The target was a DUF2255 family protein from Lactobacillaceae, and the binder was a nanobody.

Target sequence: MWTQEELDAIDQEDSLFISIPNAEGKMHKPTYIWGVSSNGSFYARGASGVTSKWYQAALVAKKAHIVIGSVEKDVILEFPTDIKTKINVDKAFRQKYNSYLDLMTSEAVSAATVKMIPIN

Starting nanobody: EVQLLESGGGLVQPGGSLRLSCAASGFSVELGIMSWVRQAPGKGPEWVSGIPSSDSPGYYADSVKGRFTISRDNSKNTLYLQMNSLRAEDTAVYYCARENLRRTSDPYAYRGQGTLVTVSS

Co-folded model of the target and the binder:
Amino acid sequence: MWTQEELDAIDQEDSLFISIPNAEGKMHKPTYIWGVSSNGSFYARGASGVTSKWYQAALVAKKAHIVIGSVEKDVILEFPTDIKTKINVDKAFRQKYNSYLDLMTSEAVSAATVKMIPIN
Amino acid sequence: EVQLLESGGGLVQPGGSLRLSCAASGFSVELGIMSWVRQAPGKGPEWVSGIPSSDSPGYYADSVKGRFTISRDNSKNTLYLQMNSLRAEDTAVYYCARENLRRTSDPYAYRGQGTLVTVSS
Repeated sequence: MWTQEELDAIDQEDSLFISIPNAEGKMHKPTYIWGVSSNGSFYARGASGVTSKWYQAALVAKKAHIVIGSVEKDVILEFPTDIKTKINVDKAFRQKYNSYLDLMTSEAVSAATVKMIPIN
Repeated sequence: EVQLLESGGGLVQPGGSLRLSCAASGFSVELGIMSWVRQAPGKGPEWVSGIPSSDSPGYYADSVKGRFTISRDNSKNTLYLQMNSLRAEDTAVYYCARENLRRTSDPYAYRGQGTLVTVSS
């Protein structure tokens, strides 16, 4: 699972880059997405919500490679839809970021919430 | 090192058009939050337009919606602002910025020197 040091470093970075493998294992180009920690876990959203190519690829692959500053990890992806997670992740976004908050906490974008679980 | 170089400003009549360019180096415009900010004489900076992610559309201040279009050319690492139907109140120095999204006192720390747009008859 994520260490507290890793979660703290992640919260200090303003962007997350995600790459998702296709069926042959080839990684697509890194995509800039937004990431926060909440209750000891790491969550991400993309501003384009569920219609983005990276999110649709993530639903199929359920794994990804992430880069956040000096943190670089392979992860398993989960796709929580419960309201408690949405509320807590919305609060984390409002605590970390100072722009585009209405967009990033909107129903459309929050529907594309991804939980990231480190493989090692 | 991060550099942003704005160009394309000038004197234009009301109703006219200008296209601003912002050449970036030291980072990829595709992998940052890019925006245009303007500062009119005697006023504070005003956010004009921005692109919040790699595959998002542009977003605009109400004062410029329908008249301005933000775009980027990733192969040239360049951000653009097409400004149509210009008005006197659009007169300002226009800055290209890479936003710092975290809660800070200076979200526009990475910006260029600006390019002056003057709209006058």

Both chains are numbered sequentially, without an antibody numbering scheme. The target's site combined aromatic residues (F17, Y32, W34, Y97, Y100) with an acidic loop at E13 and D14, a loop around A47 and S48, and accessible backbone from R94 to N98. The nanobody's CDR1 met target F17 and Y32, CDR2 reached W34, S48 and Y100, and CDR3 linked the acidic loop to the stretch around N98.

All structures and effects described here came from computation, not from experiment. Each variant was built on and compared with the baseline, the best design up to that point.

The first variant combined S53V and S54V in CDR2 and came out behind in the prediction. Binder S53 had only grazed the target, whereas S54 had hydrogen-bonded to the backbone of target Y32. Valine lacks the hydroxyl for that bond, a possible cause, although the variant could not be placed reliably.

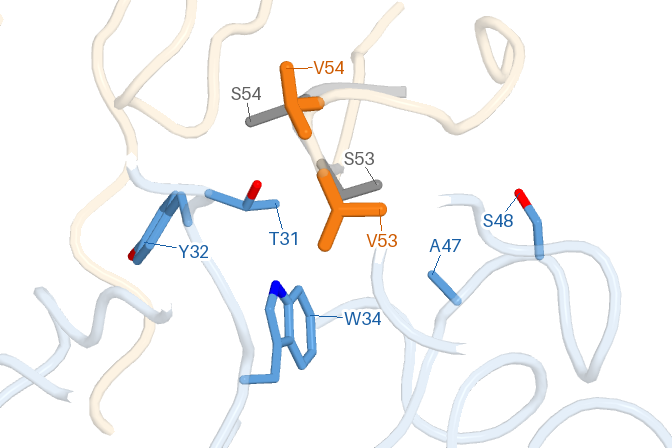
S53V and S54V near target Y32, W34, A47 and S48, with old side chains in gray, new ones in orange and target residues in blue. In every panel, a dashed line is a polar contact in that particular model; some don't hold up in repeat predictions, and the text doesn't count them.

G50E with S56T, also in CDR2, was predicted to bind more weakly. The original residues had lightly touched target Y100 and S48, respectively. Glutamate may have been hard to accommodate in place of glycine, but no dependable pose was available to show this.

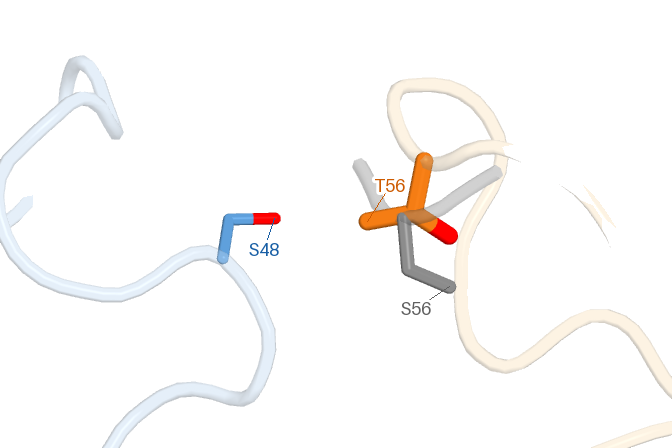
S56T beside target S48, with the variant laid onto the earlier design's pose.

Pairing S56A with R103S in CDR3 left predicted binding about the same. Binder residue 103 exchanged a hydrogen bond to the backbone of target R94 for one to Q95 and lost its contact with Y97. Its main-chain bond to target K96 persisted, which may explain why a much shorter side chain was tolerated.

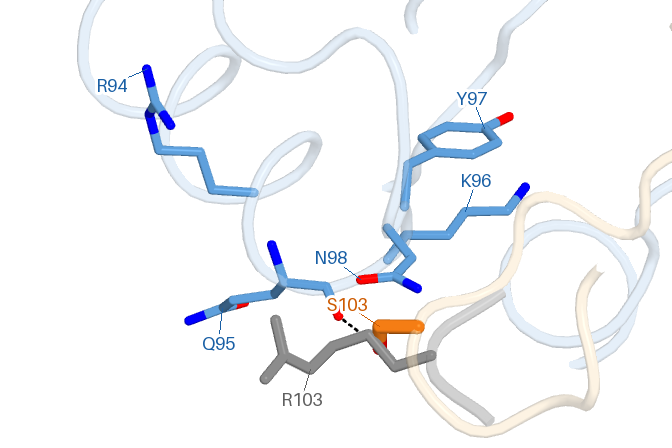
R103S along target residues R94 to N98.

With D55Y and Y59F in CDR2, the modelled interaction got weaker. The backbone of binder D55 had bonded to target S48, and Y59 had rested against target Y100 and L103. One substitution replaced a charge with a bulky ring and the other removed a hydroxyl, but the uncertain pose left their effects unresolved.

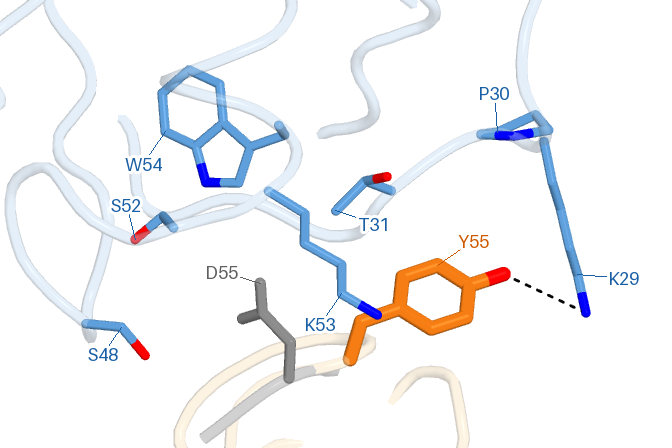
D55Y among target residues including P30, S48, S52 and K53.

L31M in CDR1 with E99V in CDR3 was expected to reduce affinity. Binder L31 had lain against target F17, and E99 had hydrogen-bonded to target S99. The new contacts could not be assigned, though a valine side chain cannot form that bond, a plausible part of the cost.

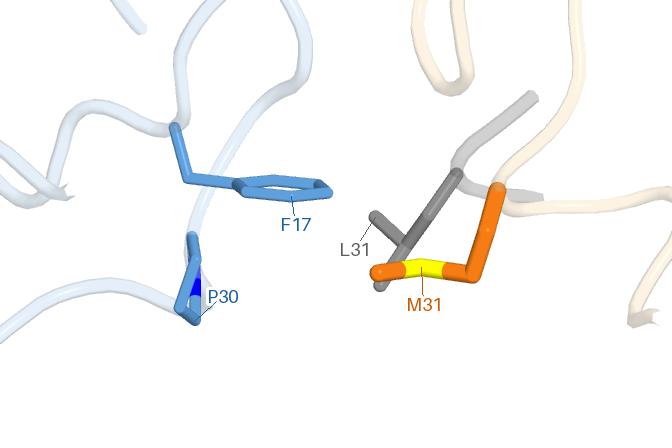
L31M beside target F17 and P30.

A variant carrying S53V and R102L came out level with the baseline in the prediction. V53 settled against target W34 and A47. In CDR3, L102 gave up the arginine's bond to the backbone of target Q12 and lay against D14 and K96. Gains and losses may have cancelled, and the tolerance of V53 here cast suspicion on S54V in the first variant.

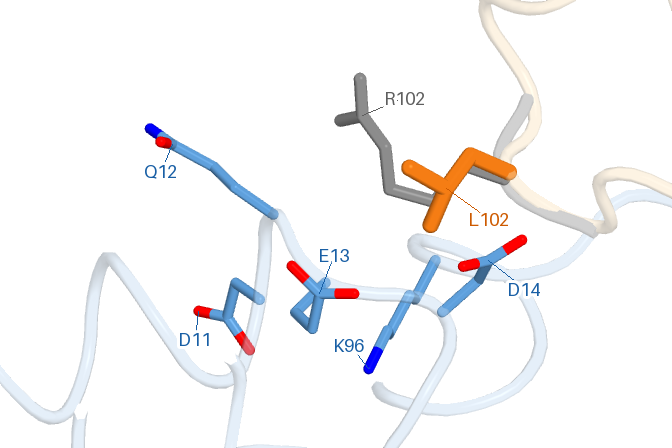
R102L with target D11 to D14 and K96.

R102L together with R103K was predicted to strengthen binding. The leucine contacted target Q12, E13, D14 and K96, whose side chains offer nonpolar carbons beneath their polar tips. The lysine preserved the bonds to the backbone of target R94 and K96 and added contact with Q95. Elsewhere, binder P52 reached target L103, and the backbone of binder S56 bonded to target S48. A closer overall fit was a likely explanation, and both substitutions entered the baseline.

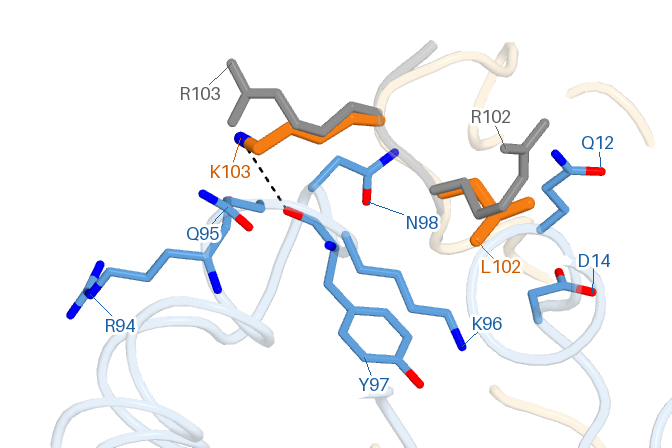
R102L and R103K with target Q12, D14 and R94 to N98.

P52G and D55G in CDR2 put the next variant far behind in the prediction. Binder P52 had made a main-chain bond to target W34 and nestled against A47, Y100 and L103, while D55 had bonded to target S48 and the backbone of K53. No reliable pose emerged. Two glycines probably removed side-chain contacts and loosened a loop that proline had restrained.

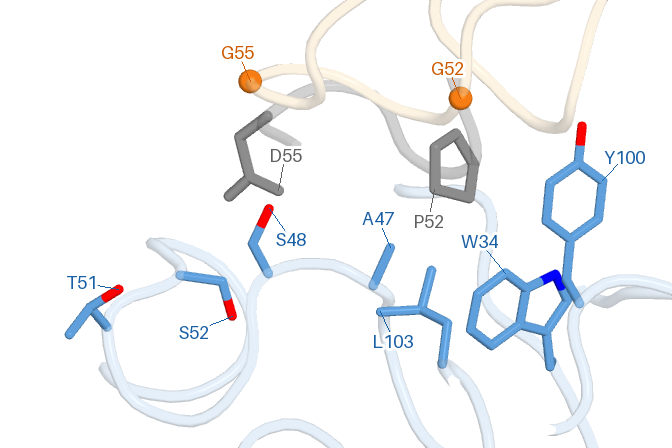
P52G and D55G near target W34, A47, S48, Y100 and L103.

I33V in CDR1 with A109E in CDR3 was predicted to bind more tightly, and both were carried forward. The smaller V33 kept contact with target Y32 and added W34, suggesting a better fit against the two rings. Binder residue 109 had no persistent target contact in either form, and L102 lost its main-chain bond to target N98. The contacts pointed toward V33, but its effect was not isolated.

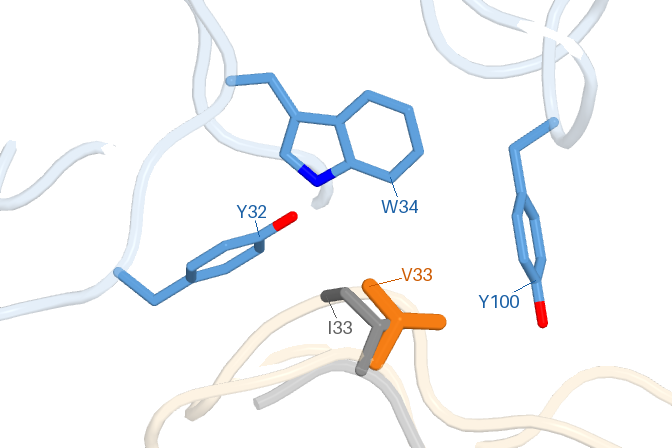
I33V with target Y32, W34 and Y100.

When L31W, S53R, L101G and L102M were introduced together, the modelled interaction became much weaker. Binder L101 had sat against target D14, W34 and Y97, with its backbone bonded to D14 and N98. Glycine would leave that space empty, while the larger residues at binder positions 31 and 53 might crowd target F17 and A47. Without a trustworthy pose, the loss could not be apportioned.

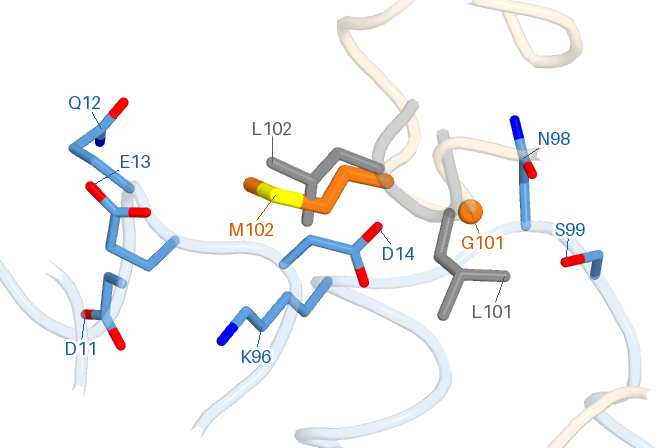
L102M and L101G near target D11 to D14, K96, N98 and S99.

The combination of E30D, S53N, N100R and L101I came out ahead in the prediction and became the baseline. In CDR1, D30 retained the salt bridge to target K29. N53 turned a marginal contact into hydrogen bonds with target W34 and the backbone of Y32 and A47, as suits an amide that can both donate and accept. R100 formed a salt bridge with target D14, which the asparagine had only brushed. I101 kept the leucine's contacts and added target S99. Together these changes apparently outweighed the loss of contact between binder P52 and target L103 and of a bond from binder K103 to target Y97.

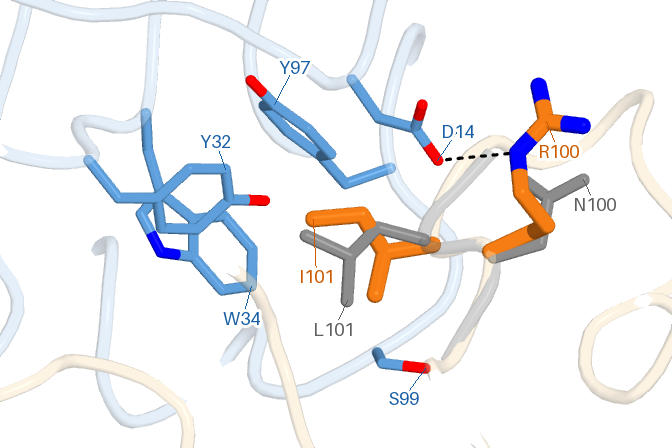
L101I and N100R with target D14, Y32, W34, Y97 and S99.

N53S with I101A was predicted to weaken binding. Serine lost the asparagine's hydrogen bonds. Alanine still touched target W34 and Y97 but no longer engaged D14 or S99, and binder D55 lost a bond to target S48. Either shortened side chain could have been responsible.

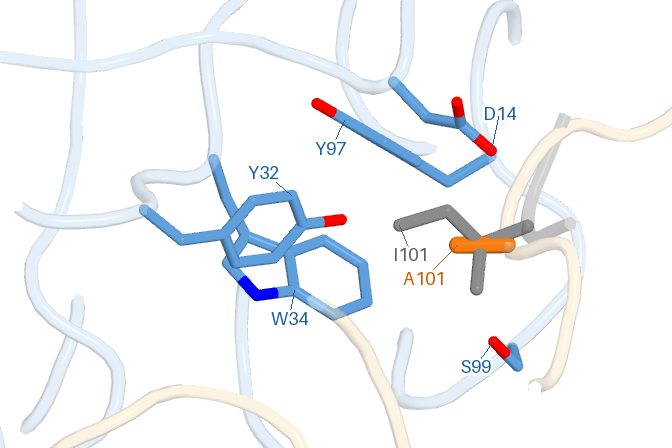
I101A with target D14, Y32, W34, Y97 and S99.

Combining N53S with E109A made no appreciable difference to predicted affinity. The asparagine's bonds disappeared again, and binder residue 109 still had no steady partner. Those bonds therefore seemed dispensable here, making I101A the likelier source of the preceding loss.

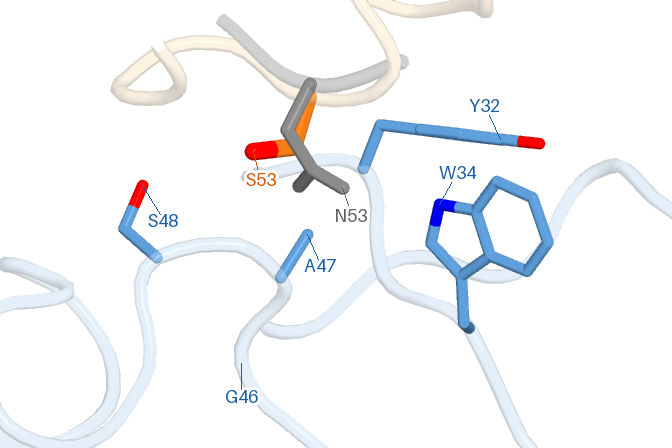
N53S near target Y32, W34 and G46 to S48.

R100N with I101A was expected to reduce affinity sharply. The salt bridge to target D14 vanished, although A101 still contacted D14, W34 and Y97. The disturbance extended to CDR2, where P52 lost its bond to target W34 and its contact with A47, and N53 lost its bond to target Y32. A full-sized side chain at binder position 101 may thus have helped seat both loops.

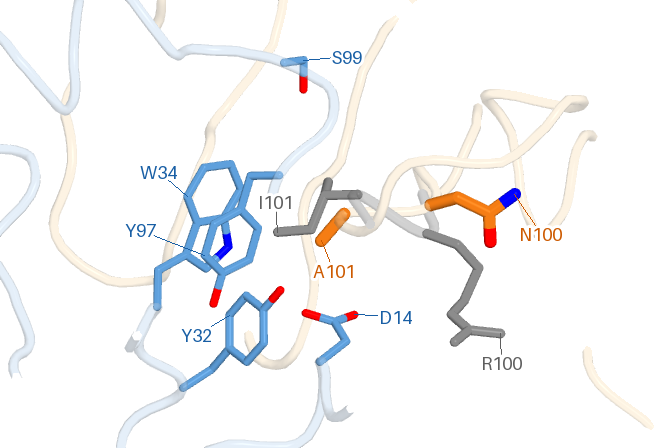
I101A and R100N with target D14, Y32, W34, Y97 and S99.

With R100N and E109A, the modelled interaction was essentially as strong as the baseline's. The salt bridge was lost, as were main-chain bonds from binder I101 to target D14 and from binder K103 to target K96. The contacts did not explain why this cost so little, but the comparison suggested that R100 could be spared while isoleucine remained beside it.

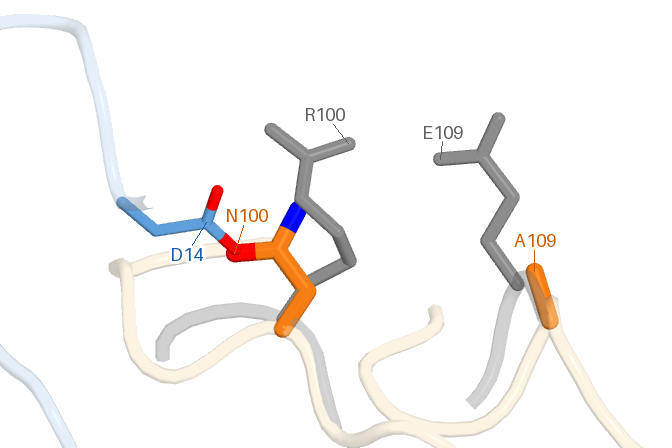
R100N and E109A shown with target D14.

A variant bearing S56N, Y59M, I101M and L102N fell behind in the prediction. N56 remained peripheral, and M59 kept the tyrosine's partners. M101 no longer lay against target D14 or S99, while N102 traded the leucine's packing for hydrogen bonds to target D11, Q12, D14 and N98. Contacts appeared elsewhere, including with target Y100, but binder N53 lost its bonds to Y32 and W34. The new polar bonds, which compete with water, may not have repaid the lost packing.

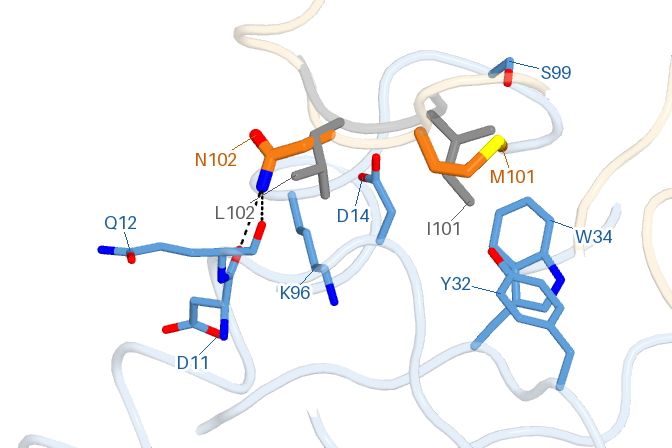
I101M and L102N near target D11, Q12, D14, W34, K96 and S99.

The best design overall was the eleventh variant, which had accumulated E30D, I33V, S53N, N100R, L101I, R102L, R103K and A109E. It came out far ahead of the starting nanobody in the prediction, with an interface modelled at moderate confidence.

Final nanobody: EVQLLESGGGLVQPGGSLRLSCAASGFSVDLGVMSWVRQAPGKGPEWVSGIPNSDSPGYYADSVKGRFTISRDNSKNTLYLQMNSLRAEDTAVYYCARERILKTSDPYEYRGQGTLVTVSS

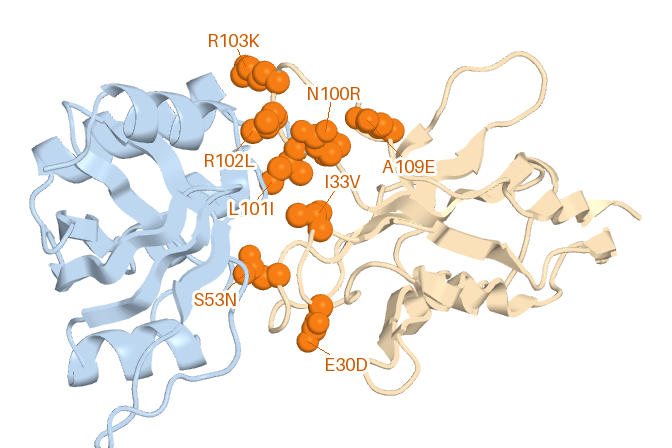
The final complex, with the target in pale blue, the binder in pale orange and side chains that differ from the start as orange spheres.

Against this target, the predictions favored a CDR3 with a branched hydrophobic residue at 101, set against target W34 and Y97 and held by main-chain bonds to D14 and N98. Leucine at binder position 102 and lysine at 103 were favored as a pair, linking the acidic loop to the target's R94 to N98 stretch. In the other loops, the preferred binder had a compact valine at 33 against target Y32 and W34, proline at 52, small hydrogen-bonding residues at 54 and 55, and nonpolar surfaces at 31 and 59. Binder N53 and R100 supplied complementary polar contacts, though either appeared expendable, as did E109.

The predictions disfavored variants with glycine or alanine at binder position 101 or glycines at 52 and 55, as well as those that removed the hydrogen-bonding groups at 54 or 99. Because substitutions always came in groups, these preferences remained inferences, best supported for keeping position 101 well filled.